Scientist: The target is a pyridoxamine 5'-phosphate oxidase-related FMN-binding protein from the Terrabacteria group.

Target sequence: MLATIKSDGRPQLSPVMPFYDREADVLYVSMTEGRAKTANLRRDPRAALEVTSADGGSWATAEGAVTLTGPGTEPHGPEVEALVRYYRLAAGEHPDWEEYRSVMVSDRRVLMTMTVDHVYGAKLR

Starting minibinder: RKNYSDEQLELFLDLFAIEFGYPDENGNYRFSERMLAVLRSDPKYANASEEELRGHFGDDDFYDN

All structures and binding effects here are computed rather than measured, so they may be mistaken.

The first variant is Y29V. Binder Tyr29, in the second strand, rests against target Ala90 and Ala91 and shares a backbone hydrogen bond with the latter. Is the variant predicted to bind worse than the starting design?

Colleague: Yes, it is worse, so the start remains our template, the best design so far. No reliable model of the complex emerges. Valine suits strands, but it may be too short to cover the surface that the ring did.

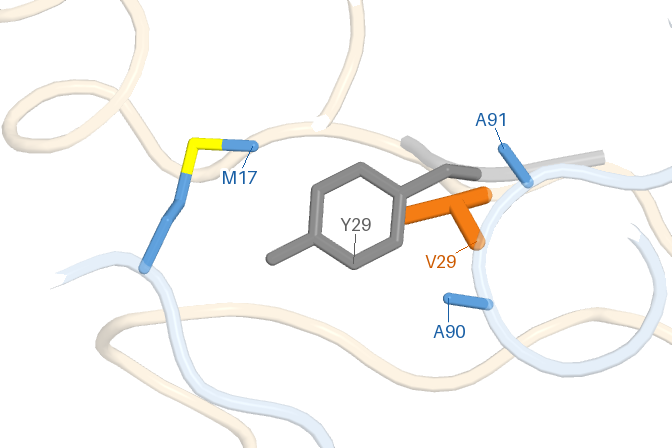
Y29V near target Met17, Ala90 and Ala91, with the old side chain gray, the new one orange and target residues blue. Each close-up shows one of several predicted models, with close polar atoms joined by dashes; the text follows the consensus of the predictions, so the two can differ.

Scientist: In the binder's first helix, Phe12 sits among target Leu27, Leu49, Val51, Ala60, Thr61 and Ala62. In its second, Met35 touches target Met17. Does F12W+M35W strengthen or weaken the complex?

Colleague: It is predicted to weaken it, and the binder's placement becomes uncertain. Tryptophan may be too bulky for the largely hydrophobic pocket around position 12, though either mutation could be responsible.

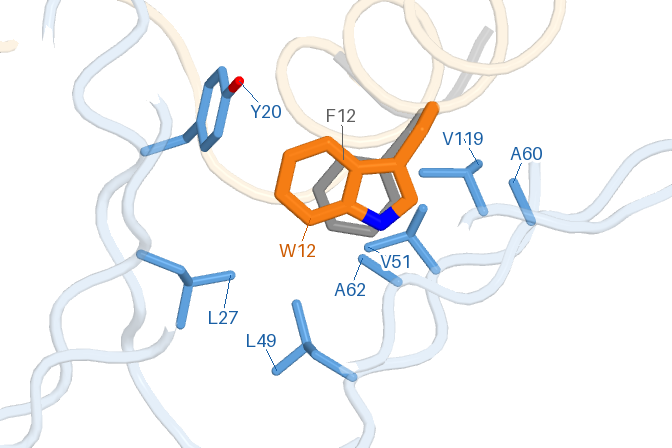
F12W among target Tyr20, Leu27, Leu49, Val51, Ala60, Ala62 and Val119.

Scientist: Asp59, in the binder's C-terminal loop, forms a salt bridge with target Arg109. Would one anticipate D59E binding less well than the template?

Colleague: No, comparable binding is anticipated, and the template stays. The longer glutamate only grazes Arg109, and the binder's second strand loses contacts with target Ala91 and Gly92. That suggests the salt bridge contributes little.

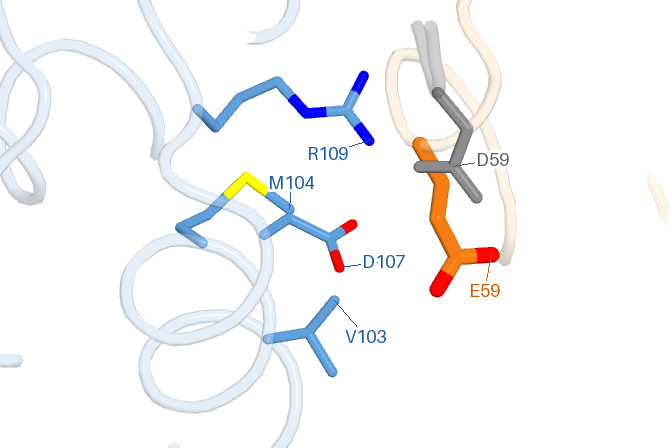
D59E beside target Val103, Met104, Asp107 and Arg109.

Scientist: Next door, binder Asp60 touches target Met31, hydrogen-bonds to Thr32 and pairs with the charges of Arg35 and Lys37. Is D60E worse at binding?

Colleague: No, it is predicted to be equivalent, and it isn't kept. Glutamate retains the hydrogen bonds and both salt bridges, so this basic patch seems to accept an acid of either length.

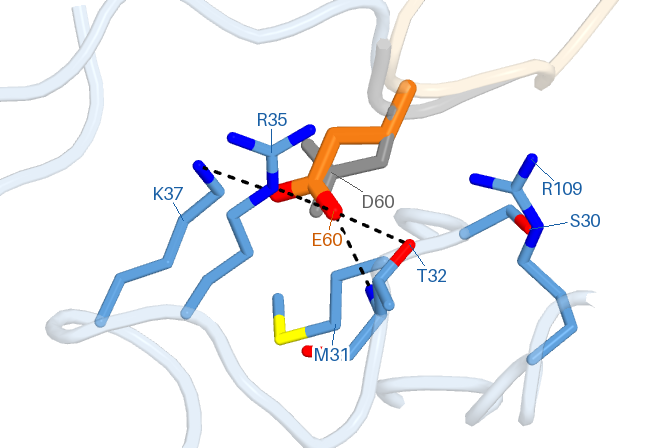
D60E with target Met31, Thr32, Arg35 and Lys37.

Scientist: Near the binder's N-terminus, Tyr4 lies along target residues Val116 to Val119 and hydrogen-bonds to target Asp25. Binder Arg34, in the second helix, bonds to the backbone of target Thr52. What does Y4E+R34I do to the complex?

Colleague: It weakens it in the prediction, leaving no dependable structure. Glutamate would replace a ring with a negative charge near target Asp25 and Asp117, while isoleucine cannot make arginine's hydrogen bond. Either could hurt.

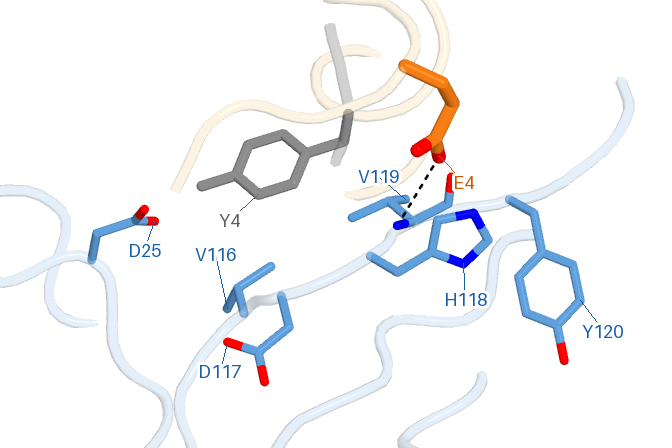
Y4E beside target Asp25 and the stretch from Val116 to Tyr120.

Scientist: Binder Gly27, in the second strand, shares a backbone hydrogen bond with target Gly92. Would you expect weaker binding from G27L+R34I, which again removes the arginine that reaches target Thr52?

Colleague: Yes, weaker binding is expected, with no trustworthy view of the contacts. Glycine may allow a backbone shape that leucine resists. R34I appears in both this variant and the previous one, but never alone, so its share is unknown.

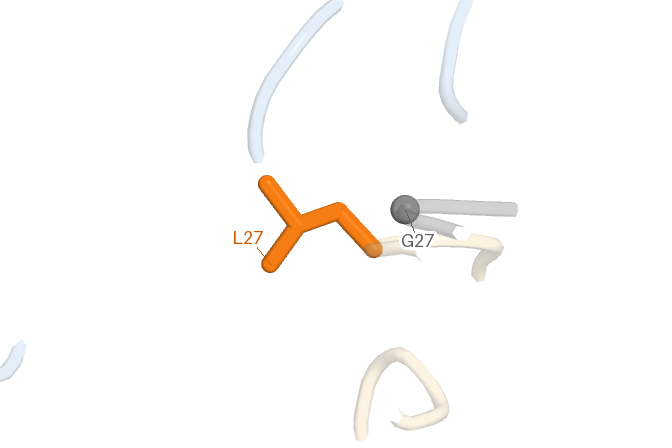
G27L, with no target residue near enough to be drawn.

Scientist: Y4W puts a larger ring where binder Tyr4 meets target Asp25 and the Val116 to Val119 stretch. Is this variant a poorer binder than the template?

Colleague: No, it is computed to be about equal, so tyrosine stays. Tryptophan covers the same stretch without bonding to Asp25, and some hydrogen bonds elsewhere rearrange. An aromatic face may matter more here than the hydroxyl.

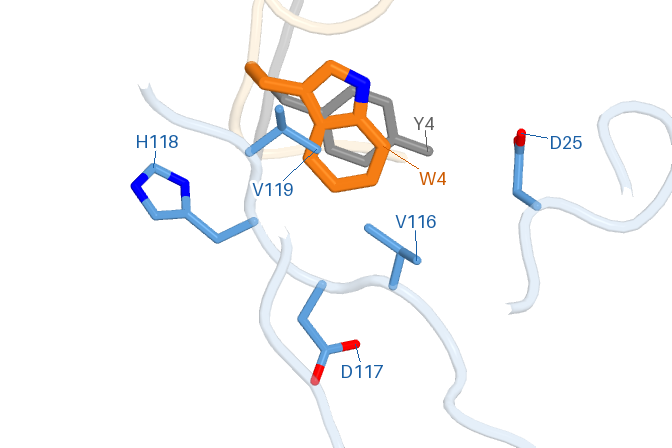
Y4W against target Asp25, Val116, Asp117, His118 and Val119.

Scientist: In the binder's first helix, Glu10 forms a salt bridge with target Arg22, and Phe20 contacts target Met17, Pro18 and Val51. Does E10Y+F20I make the complex stronger or weaker?

Colleague: Weaker, by prediction, and the binding arrangement is unresolved. The variant gives up both a charge pair and a ring on a hydrophobic patch, and by itself it can't say which matters.

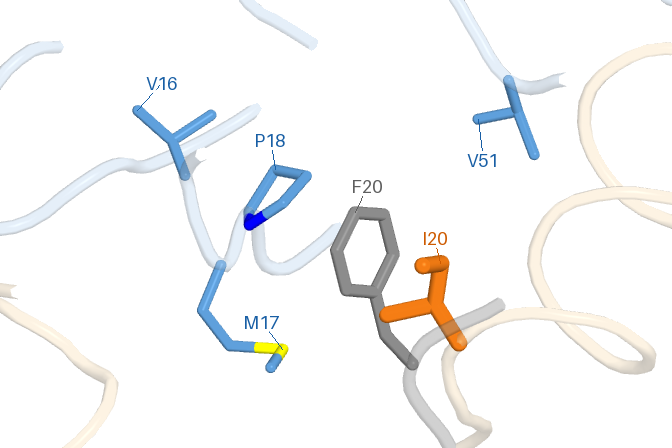
F20I near target Val16, Met17, Pro18 and Val51.

Scientist: E10M changes only the glutamate that pairs with target Arg22. Should we anticipate a loss of binding?

Colleague: No, similar binding is anticipated, and the template is unchanged. Methionine finds no lasting contact, so the salt bridge looks dispensable. That points toward F20I in the previous variant, although tyrosine at position 10 could have its own cost.

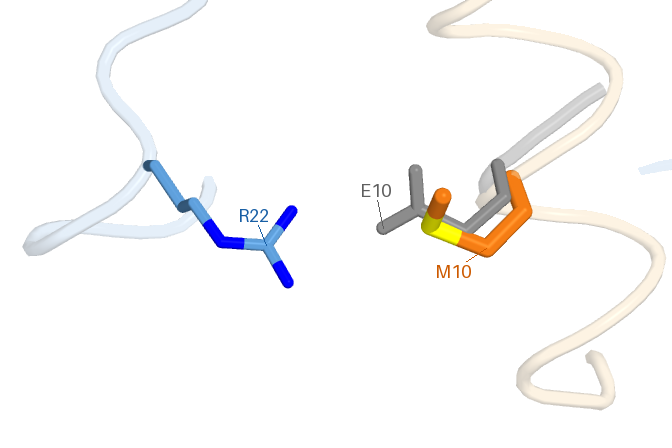
E10M beside target Arg22.

Scientist: Binder Ile18, in the first helix, has no stable contact with the target, while binder Asp59 pairs with target Arg109. Is I18E+D59Q worse at binding than the template?

Colleague: No, it is predicted to be far better, and it becomes the template. Glu18 lies against target Ser53 and hydrogen-bonds to the backbone of Ala54. Gln59 meets target Tyr100 and Met104, while its backbone bonds to Arg109. Elsewhere, the binder's first helix gains contacts and its second strand loses some. Glutamate plausibly supplies a polar anchor, and neutral glutamine may suit its partly hydrophobic surroundings, but this variant doesn't separate their effects.

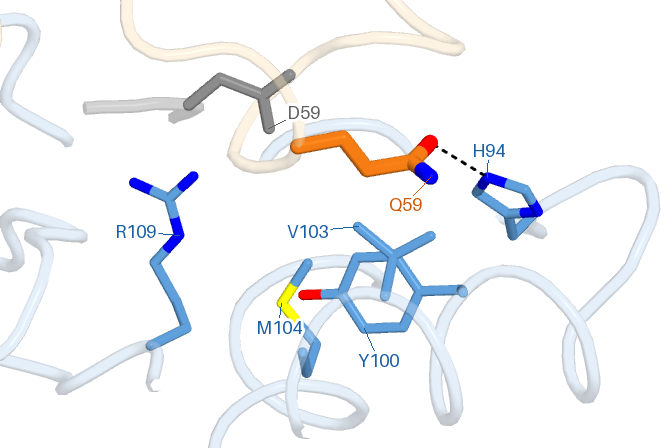
D59Q among target His94, Tyr100, Val103, Met104 and Arg109.

Scientist: In this template, binder Phe20 rests on target Pro18 and Val51. Does F20W strengthen or weaken the complex?

Colleague: It greatly weakens the predicted complex. Tryptophan only brushes target Val16, Pro18 and Val51, and binder Glu18 loses its bond to target Ala54. The larger ring probably fits poorly and disturbs the helix's seating.

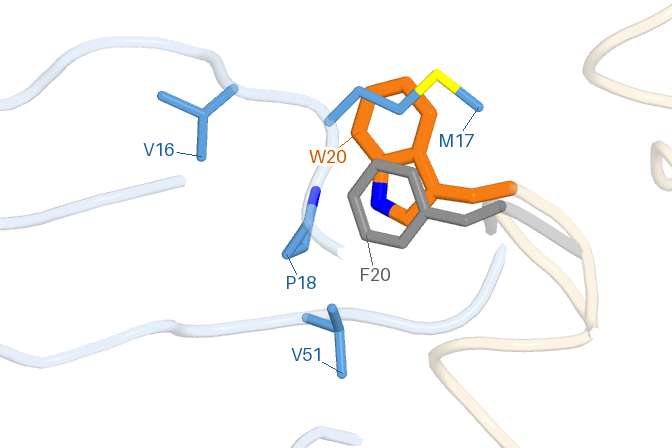
F20W with target Val16, Met17, Pro18 and Val51.

Scientist: E18T shortens the binder side chain that reaches target Ser53 and Ala54. Would one expect it to bind less well?

Colleague: Yes, much weaker binding is expected. Threonine makes no persistent contact, and neighbouring binder Glu19 switches its hydrogen bond from target Thr52 to Ala54. Since neither isoleucine nor threonine engages this loop, glutamate's reach and carboxylate appear important.

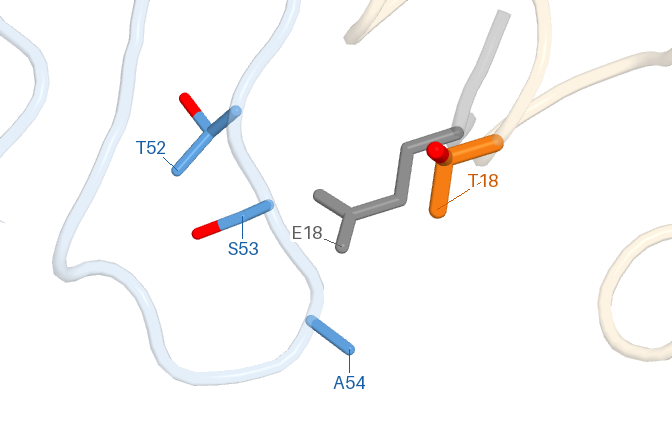
E18T near target Thr52, Ser53 and Ala54.

Scientist: Gly55, in the loop after the binder's third helix, hydrogen-bonds through its backbone to target Tyr87 and His94. Does G55P bind worse than the template?

Colleague: No, its predicted binding is better, and it is carried forward. Proline keeps the bond to His94, loses the one to Tyr87, and nestles against target His94 and Pro95. Binder Gly27 also regains its bond to target Gly92. The ring may help both by adding contact surface and by stiffening the loop.

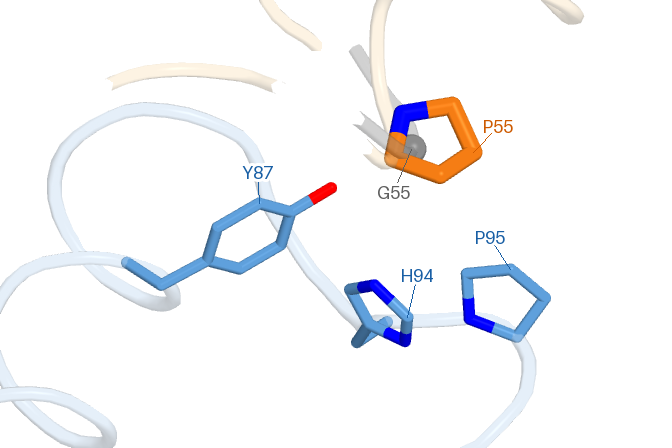
G55P beside target Tyr87, His94 and Pro95.

Scientist: Binder Phe16, in the first helix, now touches target Pro18, Phe19, Leu27 and Val51. Does F16L tighten or loosen the complex?

Colleague: It is predicted to tighten it, giving us a new template. Leucine keeps only Pro18 and Val51, but binder Leu9 now reaches target Tyr20, and binder Phe20 gains target Val16 and Met17. A smaller side chain may let the rest of the helix settle more snugly.

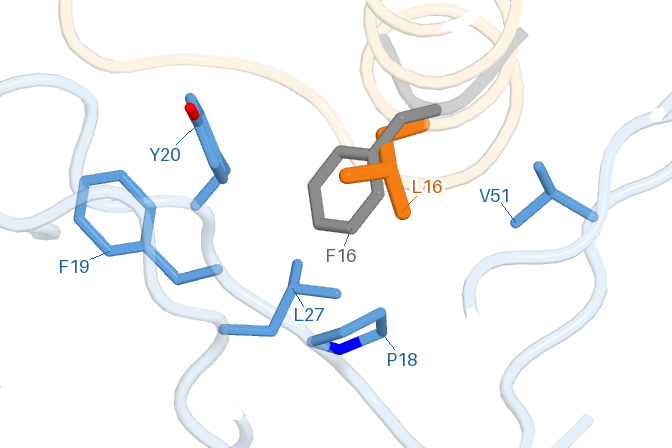
F16L among target Pro18, Phe19, Tyr20, Leu27 and Val51.

Scientist: Binder Phe20 now covers target Val16, Met17 and Pro18. Would one anticipate poorer binding with F20A?

Colleague: Yes, far poorer binding is anticipated. Alanine scarcely reaches Met17, and binder Tyr29 loses its backbone bond to target Ala91. With tryptophan also faring badly, this patch seems to need something of phenylalanine's size and shape.

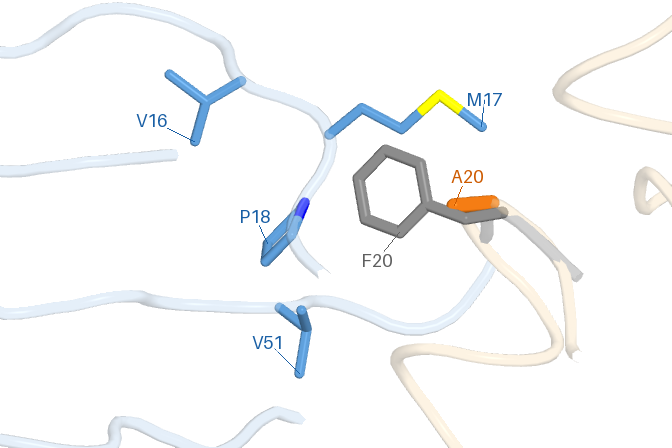
F20A facing target Val16, Met17, Pro18 and Val51.

Scientist: In the binder's C-terminal loop, the backbone of Gly58 hydrogen-bonds to target Ser30 and Arg109. Is G58L worse at binding?

Colleague: Yes, it is modelled as worse. Leucine touches target Met17, Tyr87 and Ala91, but the glycine's hydrogen bonds disappear, as does the one from binder Arg54 to target Tyr87. Making room for a side chain probably reshapes the loop at a cost the new contacts don't repay.

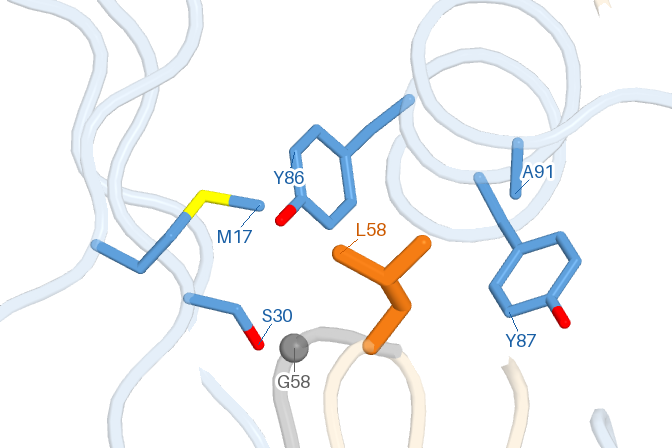
G58L with target Met17, Ser30, Tyr86, Tyr87 and Ala91.

Scientist: Binder Leu15, in the first helix, sits against target Val51, Ser53, Ser58, Trp59 and Ala60. Does L15H strengthen or weaken the complex?

Colleague: It weakens it, according to the prediction. Histidine hydrogen-bonds to target Ser58 but leaves Ala60, and binder Glu18 loses its bond to target Ala54. The new bond may not make up for that loss and for placing a polar ring in a partly hydrophobic site.

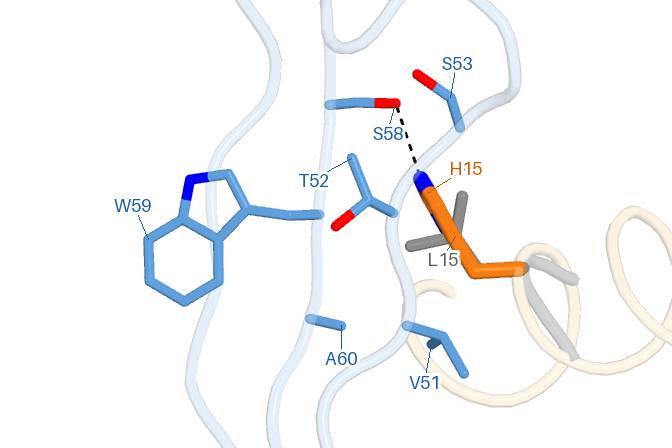
L15H among target Val51, Thr52, Ser53, Ser58, Trp59 and Ala60.

Scientist: Which design comes out best overall?

Colleague: The one carrying F16L+I18E+G55P+D59Q. It is predicted to bind far better than the start, and its interface is modelled with confidence.

Final sequence: RKNYSDEQLELFLDLLAEEFGYPDENGNYRFSERMLAVLRSDPKYANASEEELRPHFGQDDFYDN

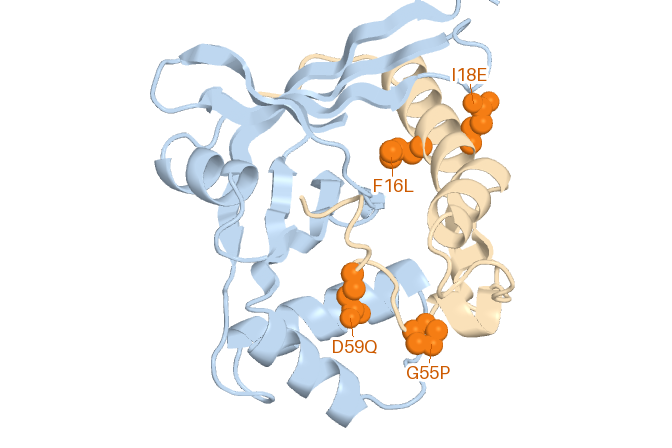
The whole final complex, with the target pale blue, the binder pale orange and side chains that differ from the start as orange spheres.

Scientist: So what does this target want from a binder?

Colleague: The predictions favor a helix with carefully sized hydrophobic side chains against the target's sheet and adjoining loops: phenylalanine at binder positions 12 and 20, and leucine at 15 and 16. The evidence is clearest at 20, whereas 12 changes only in a pair. They also favor glutamate at 18, reaching the backbone of target Ala54, with an aromatic ring at 4 and tyrosine at 29.

In the binder's C-terminal loop, they favor proline at 55 and glycine at 58. Glutamine fits at 59, though its own contribution is unresolved. An acid faces target Thr32 and Arg35 in both the starting and final models, first binder Asp60 and then Asp64.

They argue against enlarging or trimming binder Phe20, shortening Glu18, or putting histidine at 15, valine at 29 or leucine at 58. The salt bridges from binder positions 10 and 59 appear expendable, so close fit and hydrogen bonds involving the backbone seem to count for more in predicted binding than those charge pairs.